# Shaping a nanobody against a DUF1905 protein

Our target is a DUF1905 domain-containing protein from Alphaproteobacteria. The site we are looking at consists mostly of strands and loops, with aromatic side chains alongside a few positive charges.

Here is the target: MSSDIPPLAHIRFTGTVIEWRGPAPFFFIAVPSDLVETVRRAARLASYGWGVVPVQASVNDTAFTTSLFPKDGGYLLPLKVVVRKNAGIALGDTVTVDIQVAGKDGM

And here is the starting nanobody: EVQLVESGGGVVQPGRSLRLSCAASGFTDDIYIMHWVRQAPGKGLEWIGNIIGGISTAYNPSLKSLVTISRDDSTNTLYLQMNSLRAEDTAIYYCARHHLGGPSSIRRLDSWGKGTLVTVSS

Predicted starting complex, target first:
């Protein structure tokens, strides 16, 4: 096993796949309001000052890397097309979500 | 392949406003992060701000009252509006793309434009 640094935060929750329609439809899972400050604190500790938070995530046991991004005082977990296809998830589905905020540069 | 082309730079008098453009093409992903970054003569790179898929923006706290980042979805063009320009705003201005999950470091942005020069001079 390679050397692993513990995550600055590790959250687990169930969430619903939602849509935001910009130039194309985008799909997300919102971080529950009671977990938002945990993410924000971890982002401050890692000096992630650009508004986005790099994470290791899984939805229904499909793992992927991405960035959480801020919206309306909370965070959204984006779901790229490949993730949705691999996990077999669609708009309105309830899924199990695991999110780990890594230290600076994900190392 | 992603291509980024900045435009709208030039010589401008102090106190005036200027809008820079970044034409983006070659994107194959449905969600991306675009940044504006500048480099003044003899200085390092300074992050100005970003826009995430047209959804949210974030700004360098020292600049946020002076700049606005926006996007035209129909043309896939990113804009930087700068107001009340000062001589210290003289710099080459770049737009750059940032992949999701990538590190939050200017040096790690994966696609850059050539830059457009803004000179603030009377």
């Amino acid at each position: 096993m390679s050397s692993d640094i513990p995550p600055l935060a590790h959250i687990r929750f169930t969430g619903t796949v939602i849509e935001w329609r910009g130039p194309a439809p985008f799909f997300f899972i919102a971080v529950p309001s009671d977990l938002v400050e945990t993410v924000r604190r971890a982002a401050r500790l890692a000096s992630y000052g650009w508004g986005v938070v790099p994470v290791q995530a899984s939805v229904n046991d499909t793992a992927f890397t991405t960035s959480l991004f801020p919206k309306d005082g909370g965070y959204l977990l984006p779901l790229k097309v490949v993730v949705r296809k691999n996990a077999g998830i669609a708009l309105g589905d309830t899924v199990t979500v695991d999110i780990q905020v890594a230290g600076k540069d994900g190392m | 392949e992603v291509q980024l082309v900045e435009s709208g730079g030039g010589v401008v008098q102090p106190g005036r406003s200027l809008r820079l453009s970044c034409a983006a093409s070659g994107f194959t992903d449905d969600i991306y992060i675009m940044h504006w970054v500048r480099q003044a003569p003899g200085k390092g790179l300074e992050w100005i701000g970003n826009i995430i898929g047209g959804i949210s923006t974030a700004y360098n706290p020292s600049l946020k009252s002076l700049v606005t980042i926006s996007r035209d979805d129909s043309t896939n063009t990113l804009y930087l509006q700068m107001n009340s320009l000062r001589a210290e705003d003289t710099a080459i201005y770049y737009c750059a793309r940032h992949h999701l999950g990538g590190p939050s470091s200017i040096r790690r942005l994966d696609s850059w434009g050539k830059g457009t020069l803004v000179t603030v001079s009377s």

Residues are numbered sequentially along each chain, without an antibody numbering scheme. Nothing here is measured: every structure and every effect on binding is a prediction.

At the start, the target's Trp50 is surrounded by the binder's His35, Trp47, His98, Ile106 and Leu109. The binder's Ile31 and Ile55 cover an aromatic patch formed by target Trp20, Phe26, Phe28 and Phe69, while its Asp29 and Asp30 pair with target Lys80 and Arg84. A script picks the replacements, and we compare each candidate with the baseline, the best design so far.

## 1. I31D/A58N

We begin with I31D/A58N, and predicted affinity is lower. In CDR1, Ile31 rests on the target's Phe26 and Phe28; in CDR2, Ala58 only grazes target Trp50 and Gly51. The candidate cannot be placed reliably, so its contacts are unknown. Burying a charge against aromatic rings is a plausible cost.

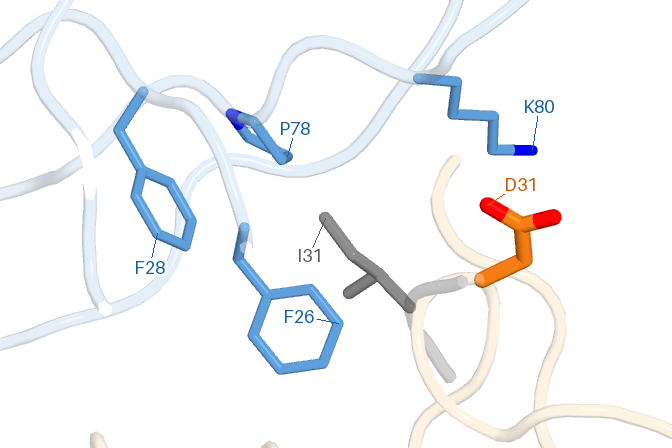
I31D overlaid on the baseline pose, with the old side chain gray, the new one orange, and target Phe26, Phe28, Pro78 and Lys80 blue. Here and below, any dashes link polar atoms that lie close in one sampled model; only those that persist from model to model count as bonds in the text.

## 2. I31L/I55Y/H98F

I31L/I55Y/H98F scores far below the baseline. All three original residues touch target aromatics, with Ile55 in CDR2 nestled among the target's Trp20, Phe28, Phe69 and Lys71, and His98 in CDR3 against target Trp50. Tyrosine may be too bulky at 55, but without a trustworthy model of the complex we cannot divide the blame.

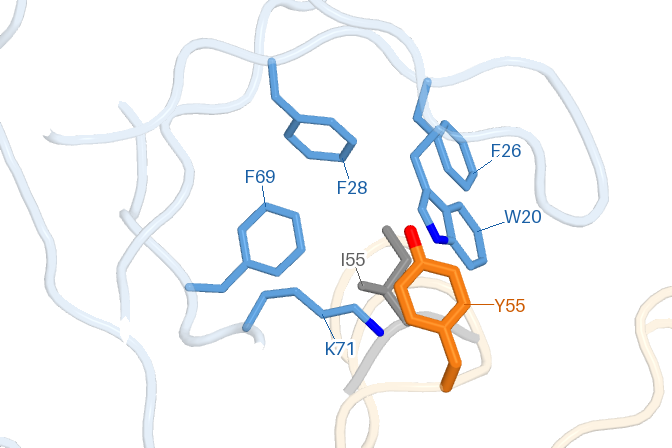
I55Y overlaid on the baseline pose, among target Trp20, Phe28, Phe69 and Lys71.

## 3. I33E/H98L/S105F

The combination I33E/H98L/S105F is predicted to be severely damaging. In the baseline, Ile33 touches target Val52, His98 lies against target Trp50, and Ser105 brushes that same tryptophan. No dependable binding geometry emerges for the candidate. A glutamate in place of a hydrophobic contact could be costly, as could losing the histidine ring.

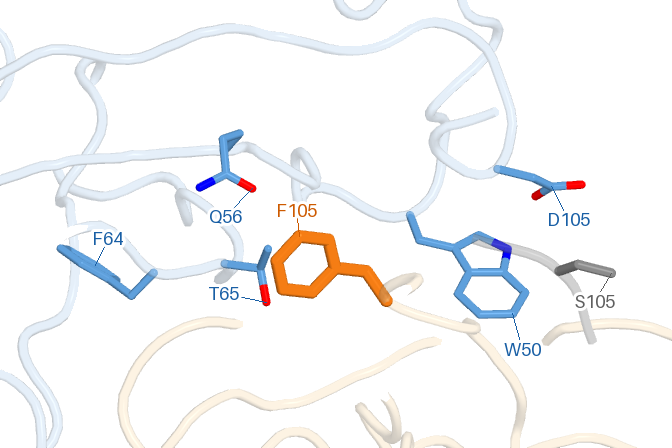
S105F overlaid on the baseline pose, near target Trp50, Gln56 and Phe64.

## 4. G53L/S104P

With G53L/S104P, predicted affinity is higher. Gly53 in CDR2 hardly reaches the target's Trp20 and Phe26, whereas leucine settles against both. In CDR3, proline keeps serine's contact with target Tyr48 and adds target Trp50 and Pro54. The extra nonpolar contact probably outweighs Ile55 slipping off target Phe69, though we cannot say which replacement matters more. Both enter the baseline.

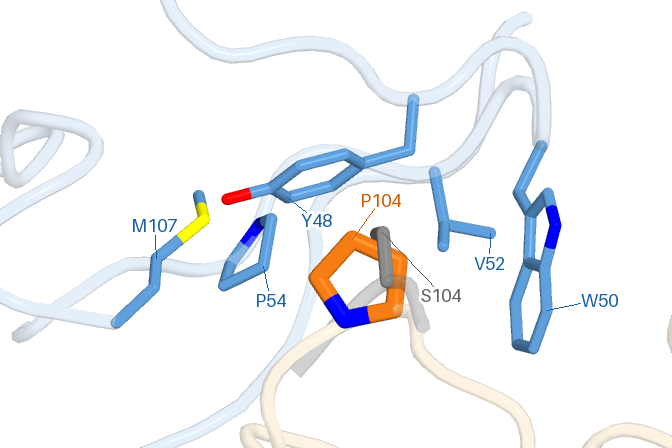
S104P beside target Tyr48, Trp50, Val52 and Pro54.

## 5. D30M/G101P/G102R

This candidate carries D30M/G101P/G102R and is predicted to bind far worse. The baseline's Asp30 forms a salt bridge with target Arg84 and a hydrogen bond to the backbone of target Val81. Gly101 bonds through its own backbone to target Ser67, and Gly102 skims target Pro54. The new arrangement is uncertain, but methionine removes a charge, and replacing both glycines may distort CDR3.

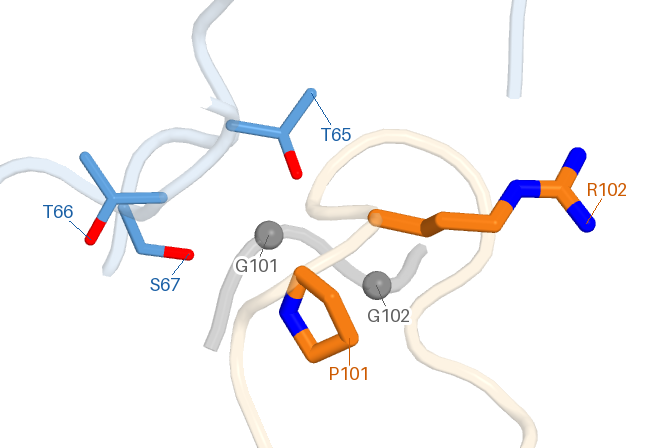
G101P/G102R overlaid on the baseline pose, by target Thr65, Thr66 and Ser67.

## 6. L53I/Y59W

L53I/Y59W scores below the baseline. Isoleucine at 53 keeps target Phe26 but gives up target Trp20, perhaps because it branches closer to the backbone than leucine. Binder position 59 makes no lasting contact as either residue. Nearby, Ser56 loses its hydrogen bond to the backbone of target Pro70.

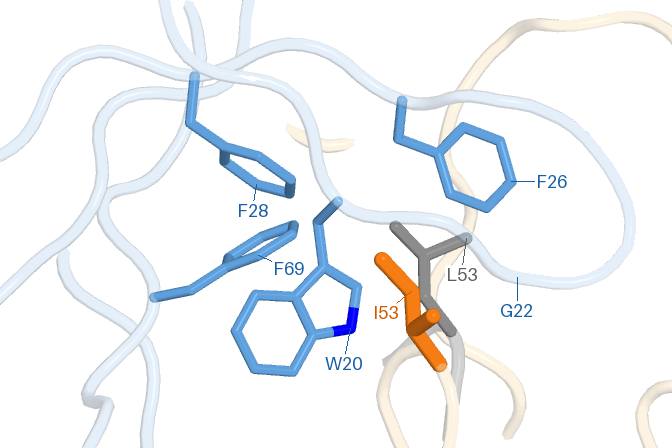
L53I with target Trp20, Phe26, Phe28 and Phe69.

## 7. L53D/A58R/P104G

For L53D/A58R/P104G, predicted affinity is much lower. Aspartate brings a charge where Leu53 meets target Trp20 and Phe26, and glycine removes the ring that lies on target Tyr48, Trp50 and Pro54. Arginine also needs far more room than Ala58. Lost hydrophobic packing is a reasonable guess, though the modelled complex is too uncertain to confirm it.

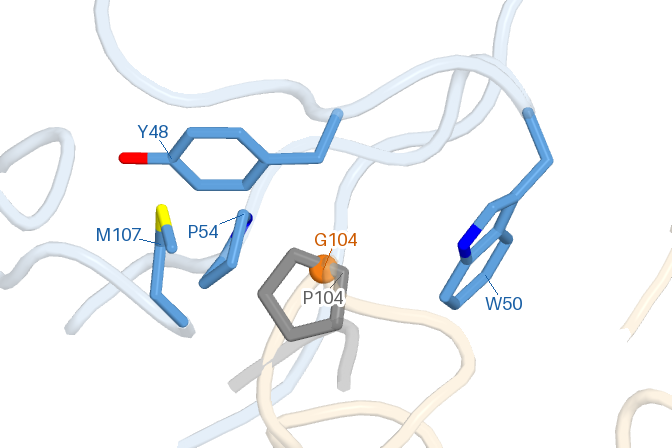
P104G with target Tyr48, Trp50 and Pro54.

## 8. I31V/S105F

Now take I31V/S105F, which is predicted to bind worse. In the current baseline, Ile31 touches target Phe26, Phe69 and Pro78; the shorter valine keeps both rings but trades the proline for target Phe28. Phe105 reaches target Met107, where serine only brushed target Trp50. These contacts offer no clear explanation for the decline.

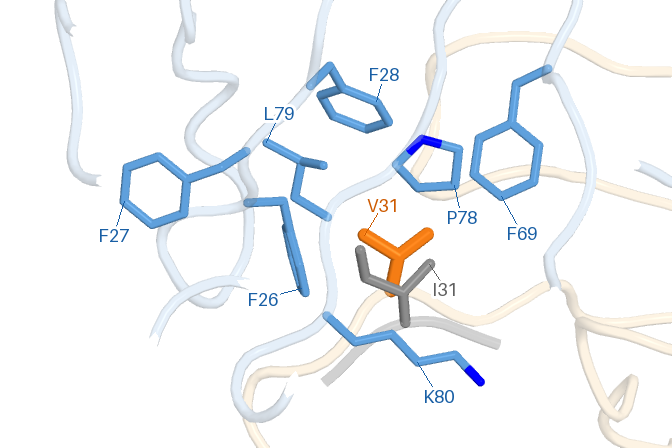
I31V among target Phe26, Phe28, Phe69 and Pro78.

## 9. N50V/H99E

N50V/H99E is predicted to be tolerated, scoring about level with the baseline. The binder's Asn50 hydrogen-bonds to the backbone of target Trp50, which valine's side chain cannot do. Binder position 99 has no stable contact either way. Meanwhile, Tyr32 takes over target Phe26 and Phe69 from Ile31, and Asp30 gains a salt bridge to target Lys80, possibly compensating. Neither replacement is carried forward here.

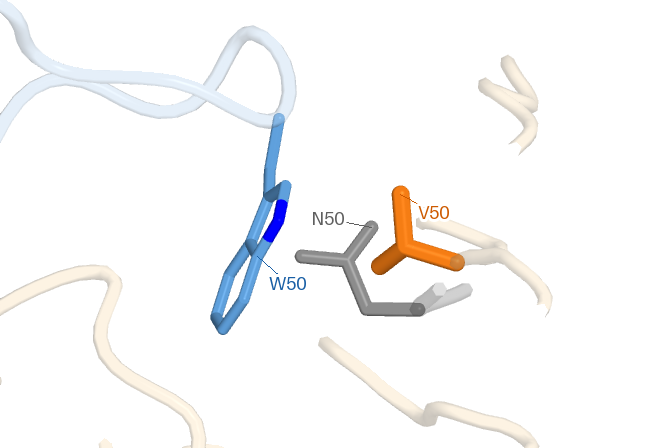
N50V next to target Trp50.

## 10. H35K/I52Y/S56I

Together, H35K/I52Y/S56I are predicted to be damaging. Lys35 still meets target Trp50, and Tyr52 extends beyond target Phe69 to the target's Val52 and Pro70. Ile56 exchanges serine's hydrogen bond for contact with target Trp20 and Lys71.

But the whole binder shifts. Its framework residues Val37 and Leu45 move onto target Trp50 as His98 and Pro104 leave it. New contacts, it seems, need not repay the ones they displace.

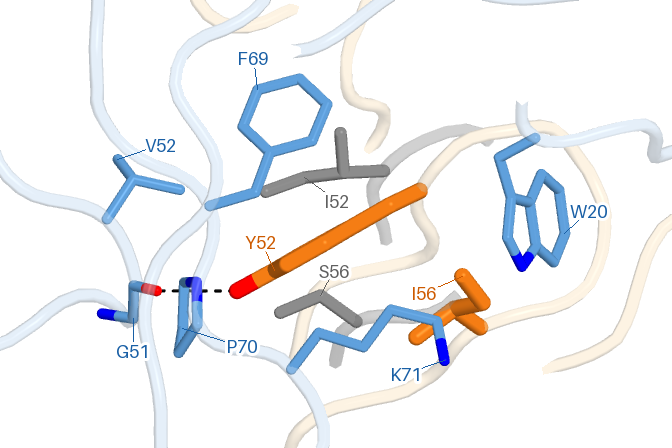
I52Y/S56I with target Trp20, Val52, Phe69, Pro70 and Lys71.

## 11. L53A/G101R/I106Q

The candidate with L53A/G101R/I106Q scores far below the baseline. Alanine shortens the side chain facing target Trp20 and Phe26, arginine replaces the glycine bonded to target Ser67, and glutamine puts a polar group where Ile106 meets target Trp50. Any of these could hurt, and there is no convincing placement to help us choose.

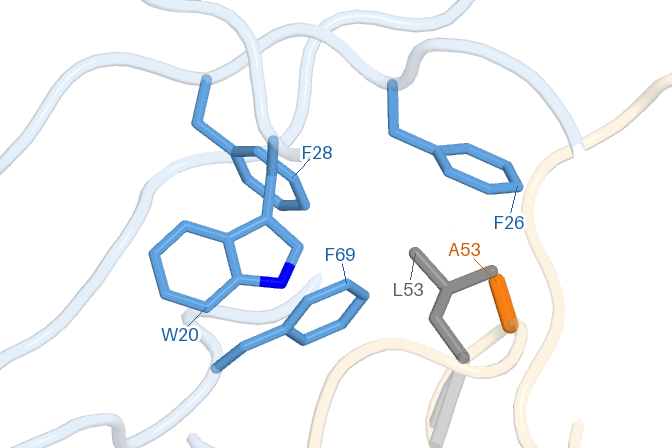
L53A facing target Trp20, Phe26, Phe28 and Phe69.

## 12. I55L/S56R/I106V

After I55L/S56R/I106V, predicted affinity is lower. The baseline's Ile55 touches target Trp20 and Lys71, Ser56 bonds to the backbone of target Pro70, and Ile106 leans on target Trp50. We cannot trust the candidate's modelled contacts. Losing serine's small hydroxyl-bearing side chain may matter, as may valine's shorter reach.

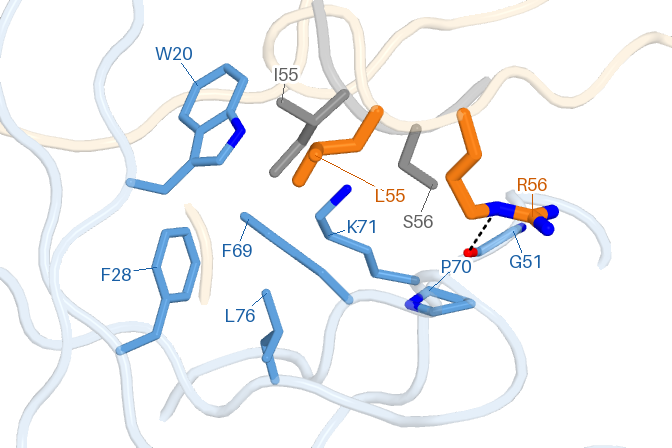
I55L/S56R near target Trp20, Phe69, Pro70 and Lys71.

## 13. A58N/P103V/S105T

A58N/P103V/S105T is predicted to be advantageous. Where alanine made only glancing contact, Asn58 lies against target Trp50 and hydrogen-bonds to its backbone. Val103 meets target Lys104, whereas proline just grazed target Met107. Thr105 stays marginal, and the binder's Pro104 gains target Gly49. All three replacements join the baseline.

Recall that A58N also appears in candidate 1. That casts suspicion on I31D there, although the backgrounds differ.

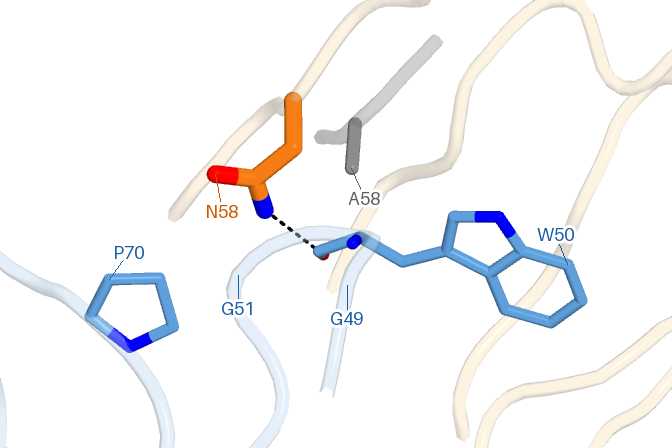
A58N beside target Gly49, Trp50, Gly51 and Pro70.

## 14. I33T/L100F/I106T

With I33T/L100F/I106T, the nanobody is predicted to bind much worse. Thr33 loses isoleucine's contacts with target Val52 and Phe69, and Thr106 scarcely reaches target Trp50. Phe100 keeps target Phe69 and Pro78, adds target Ser67, and swaps packing on target Lys80 for a backbone hydrogen bond. Ile55 loses its bond to target Lys71. The smaller, more polar threonines probably cover these hydrophobic surfaces poorly, but Phe100 may contribute too.

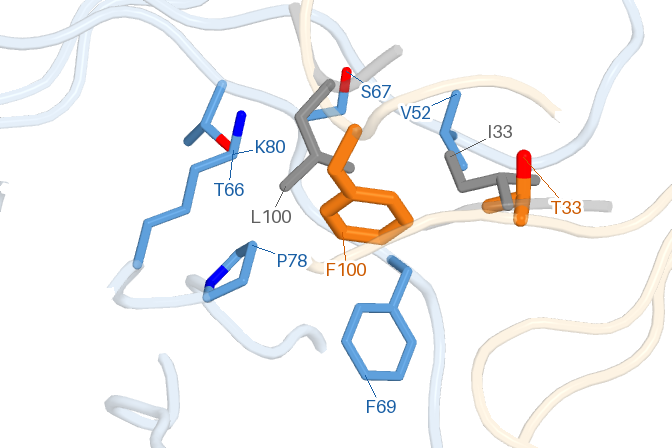
L100F/I33T with target Val52, Ser67, Phe69, Pro78 and Lys80.

## 15. N58H/T105N

The pair N58H/T105N scores below the baseline. His58 touches target Trp50 and Gly51 but lacks asparagine's hydrogen bond, while binder position 105 remains peripheral. Ile55 loses its bond to target Lys71, Pro104 leaves target Gly49, and Ile106 leaves target Trp50. The larger histidine may be unsettling the wider fit.

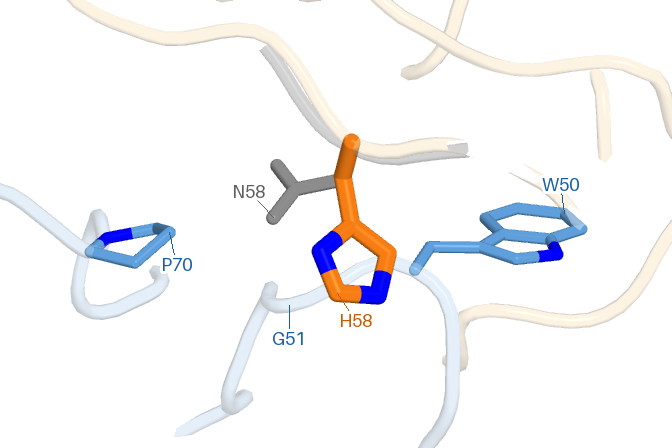
N58H beside target Trp50, Gly51 and Pro70.

## 16. G54S/H99E/I106L

G54S/H99E/I106L scores above the baseline. Leu106 rests on target Trp50, as isoleucine did. Ser54 gives up glycine's faint touch on target Trp20, and Glu99, like histidine before it, has no regular partner. Elsewhere, Asn58 gains target Gly51 and Pro104 gains target Val52. Leucine's shape may seat this target loop more snugly, though its effect is not isolated. We keep all three replacements.

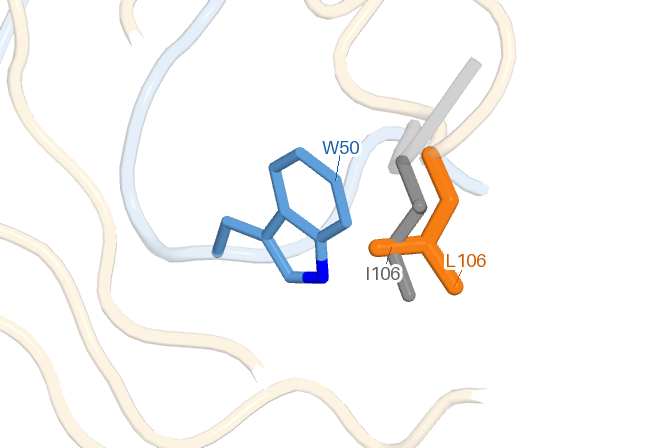
I106L against target Trp50.

## 17. D29L/G101A

D29L/G101A is predicted to be strongly damaging. Leucine cannot form Asp29's salt bridge with target Lys80, and alanine adds a methyl group where Gly101's backbone bonds to target Ser67. The candidate's position on the target is unresolved, so the cause could be lost charge, crowding or both.

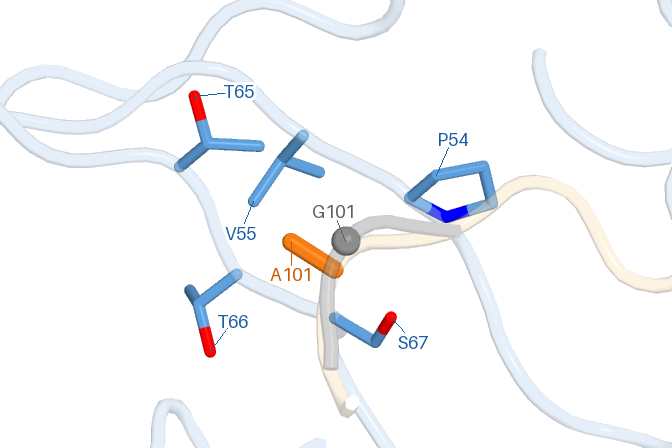
G101A overlaid on the baseline pose, near target Pro54, Thr65, Thr66 and Ser67.

## What this target wants from a binder

The best design is candidate 16, with predicted affinity far higher than at the start and a confidently modelled interface. It carries G53L/G54S/A58N/H99E/P103V/S104P/S105T/I106L.

Its sequence is: EVQLVESGGGVVQPGRSLRLSCAASGFTDDIYIMHWVRQAPGKGLEWIGNIILSISTNYNPSLKSLVTISRDDSTNTLYLQMNSLRAEDTAIYYCARHELGGVPTLRRLDSWGKGTLVTVSS

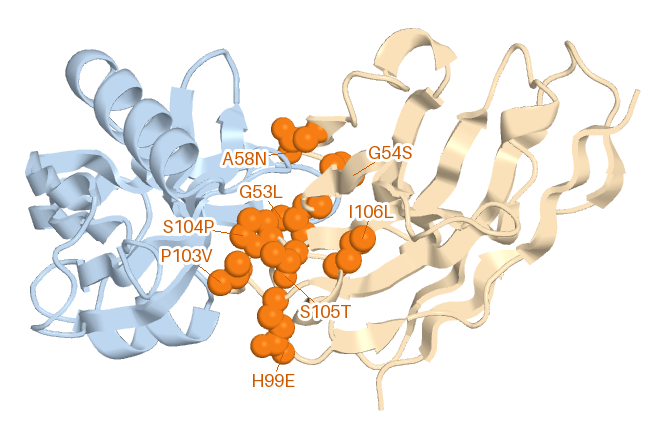
The final complex, with the target pale blue, the binder pale orange, and side chains that differ from the start as orange spheres.

Because the replacements come in groups, lessons about single positions are inferences. First, the predictions favor enclosing the target's Trp50. The binder does this with His35, Trp47 and Leu109, a proline at 104 and a leucine at 106, while an asparagine at 58 bonds to the target backbone. The similar bond from binder Asn50 appears dispensable, at least alongside H99E.

Second, they favor aliphatic side chains of particular shapes across the target's aromatic patch and Val52: isoleucine at binder positions 31, 33, 52 and 55, and leucine at 53. Leu100 extends that cover to target Pro78 and Lys80.

Third, they favor keeping the polar anchors: Asp29 and Asp30 by target Lys80 and Val81, Ser56 at target Pro70, and Gly101 at target Ser67.

What they disfavor are combinations that put charged or polar residues at the aliphatic positions, shorten those side chains, or replace Ser56. Even swapping leucine and isoleucine deserves care, and every candidate that replaces Gly101 is predicted to bind far worse.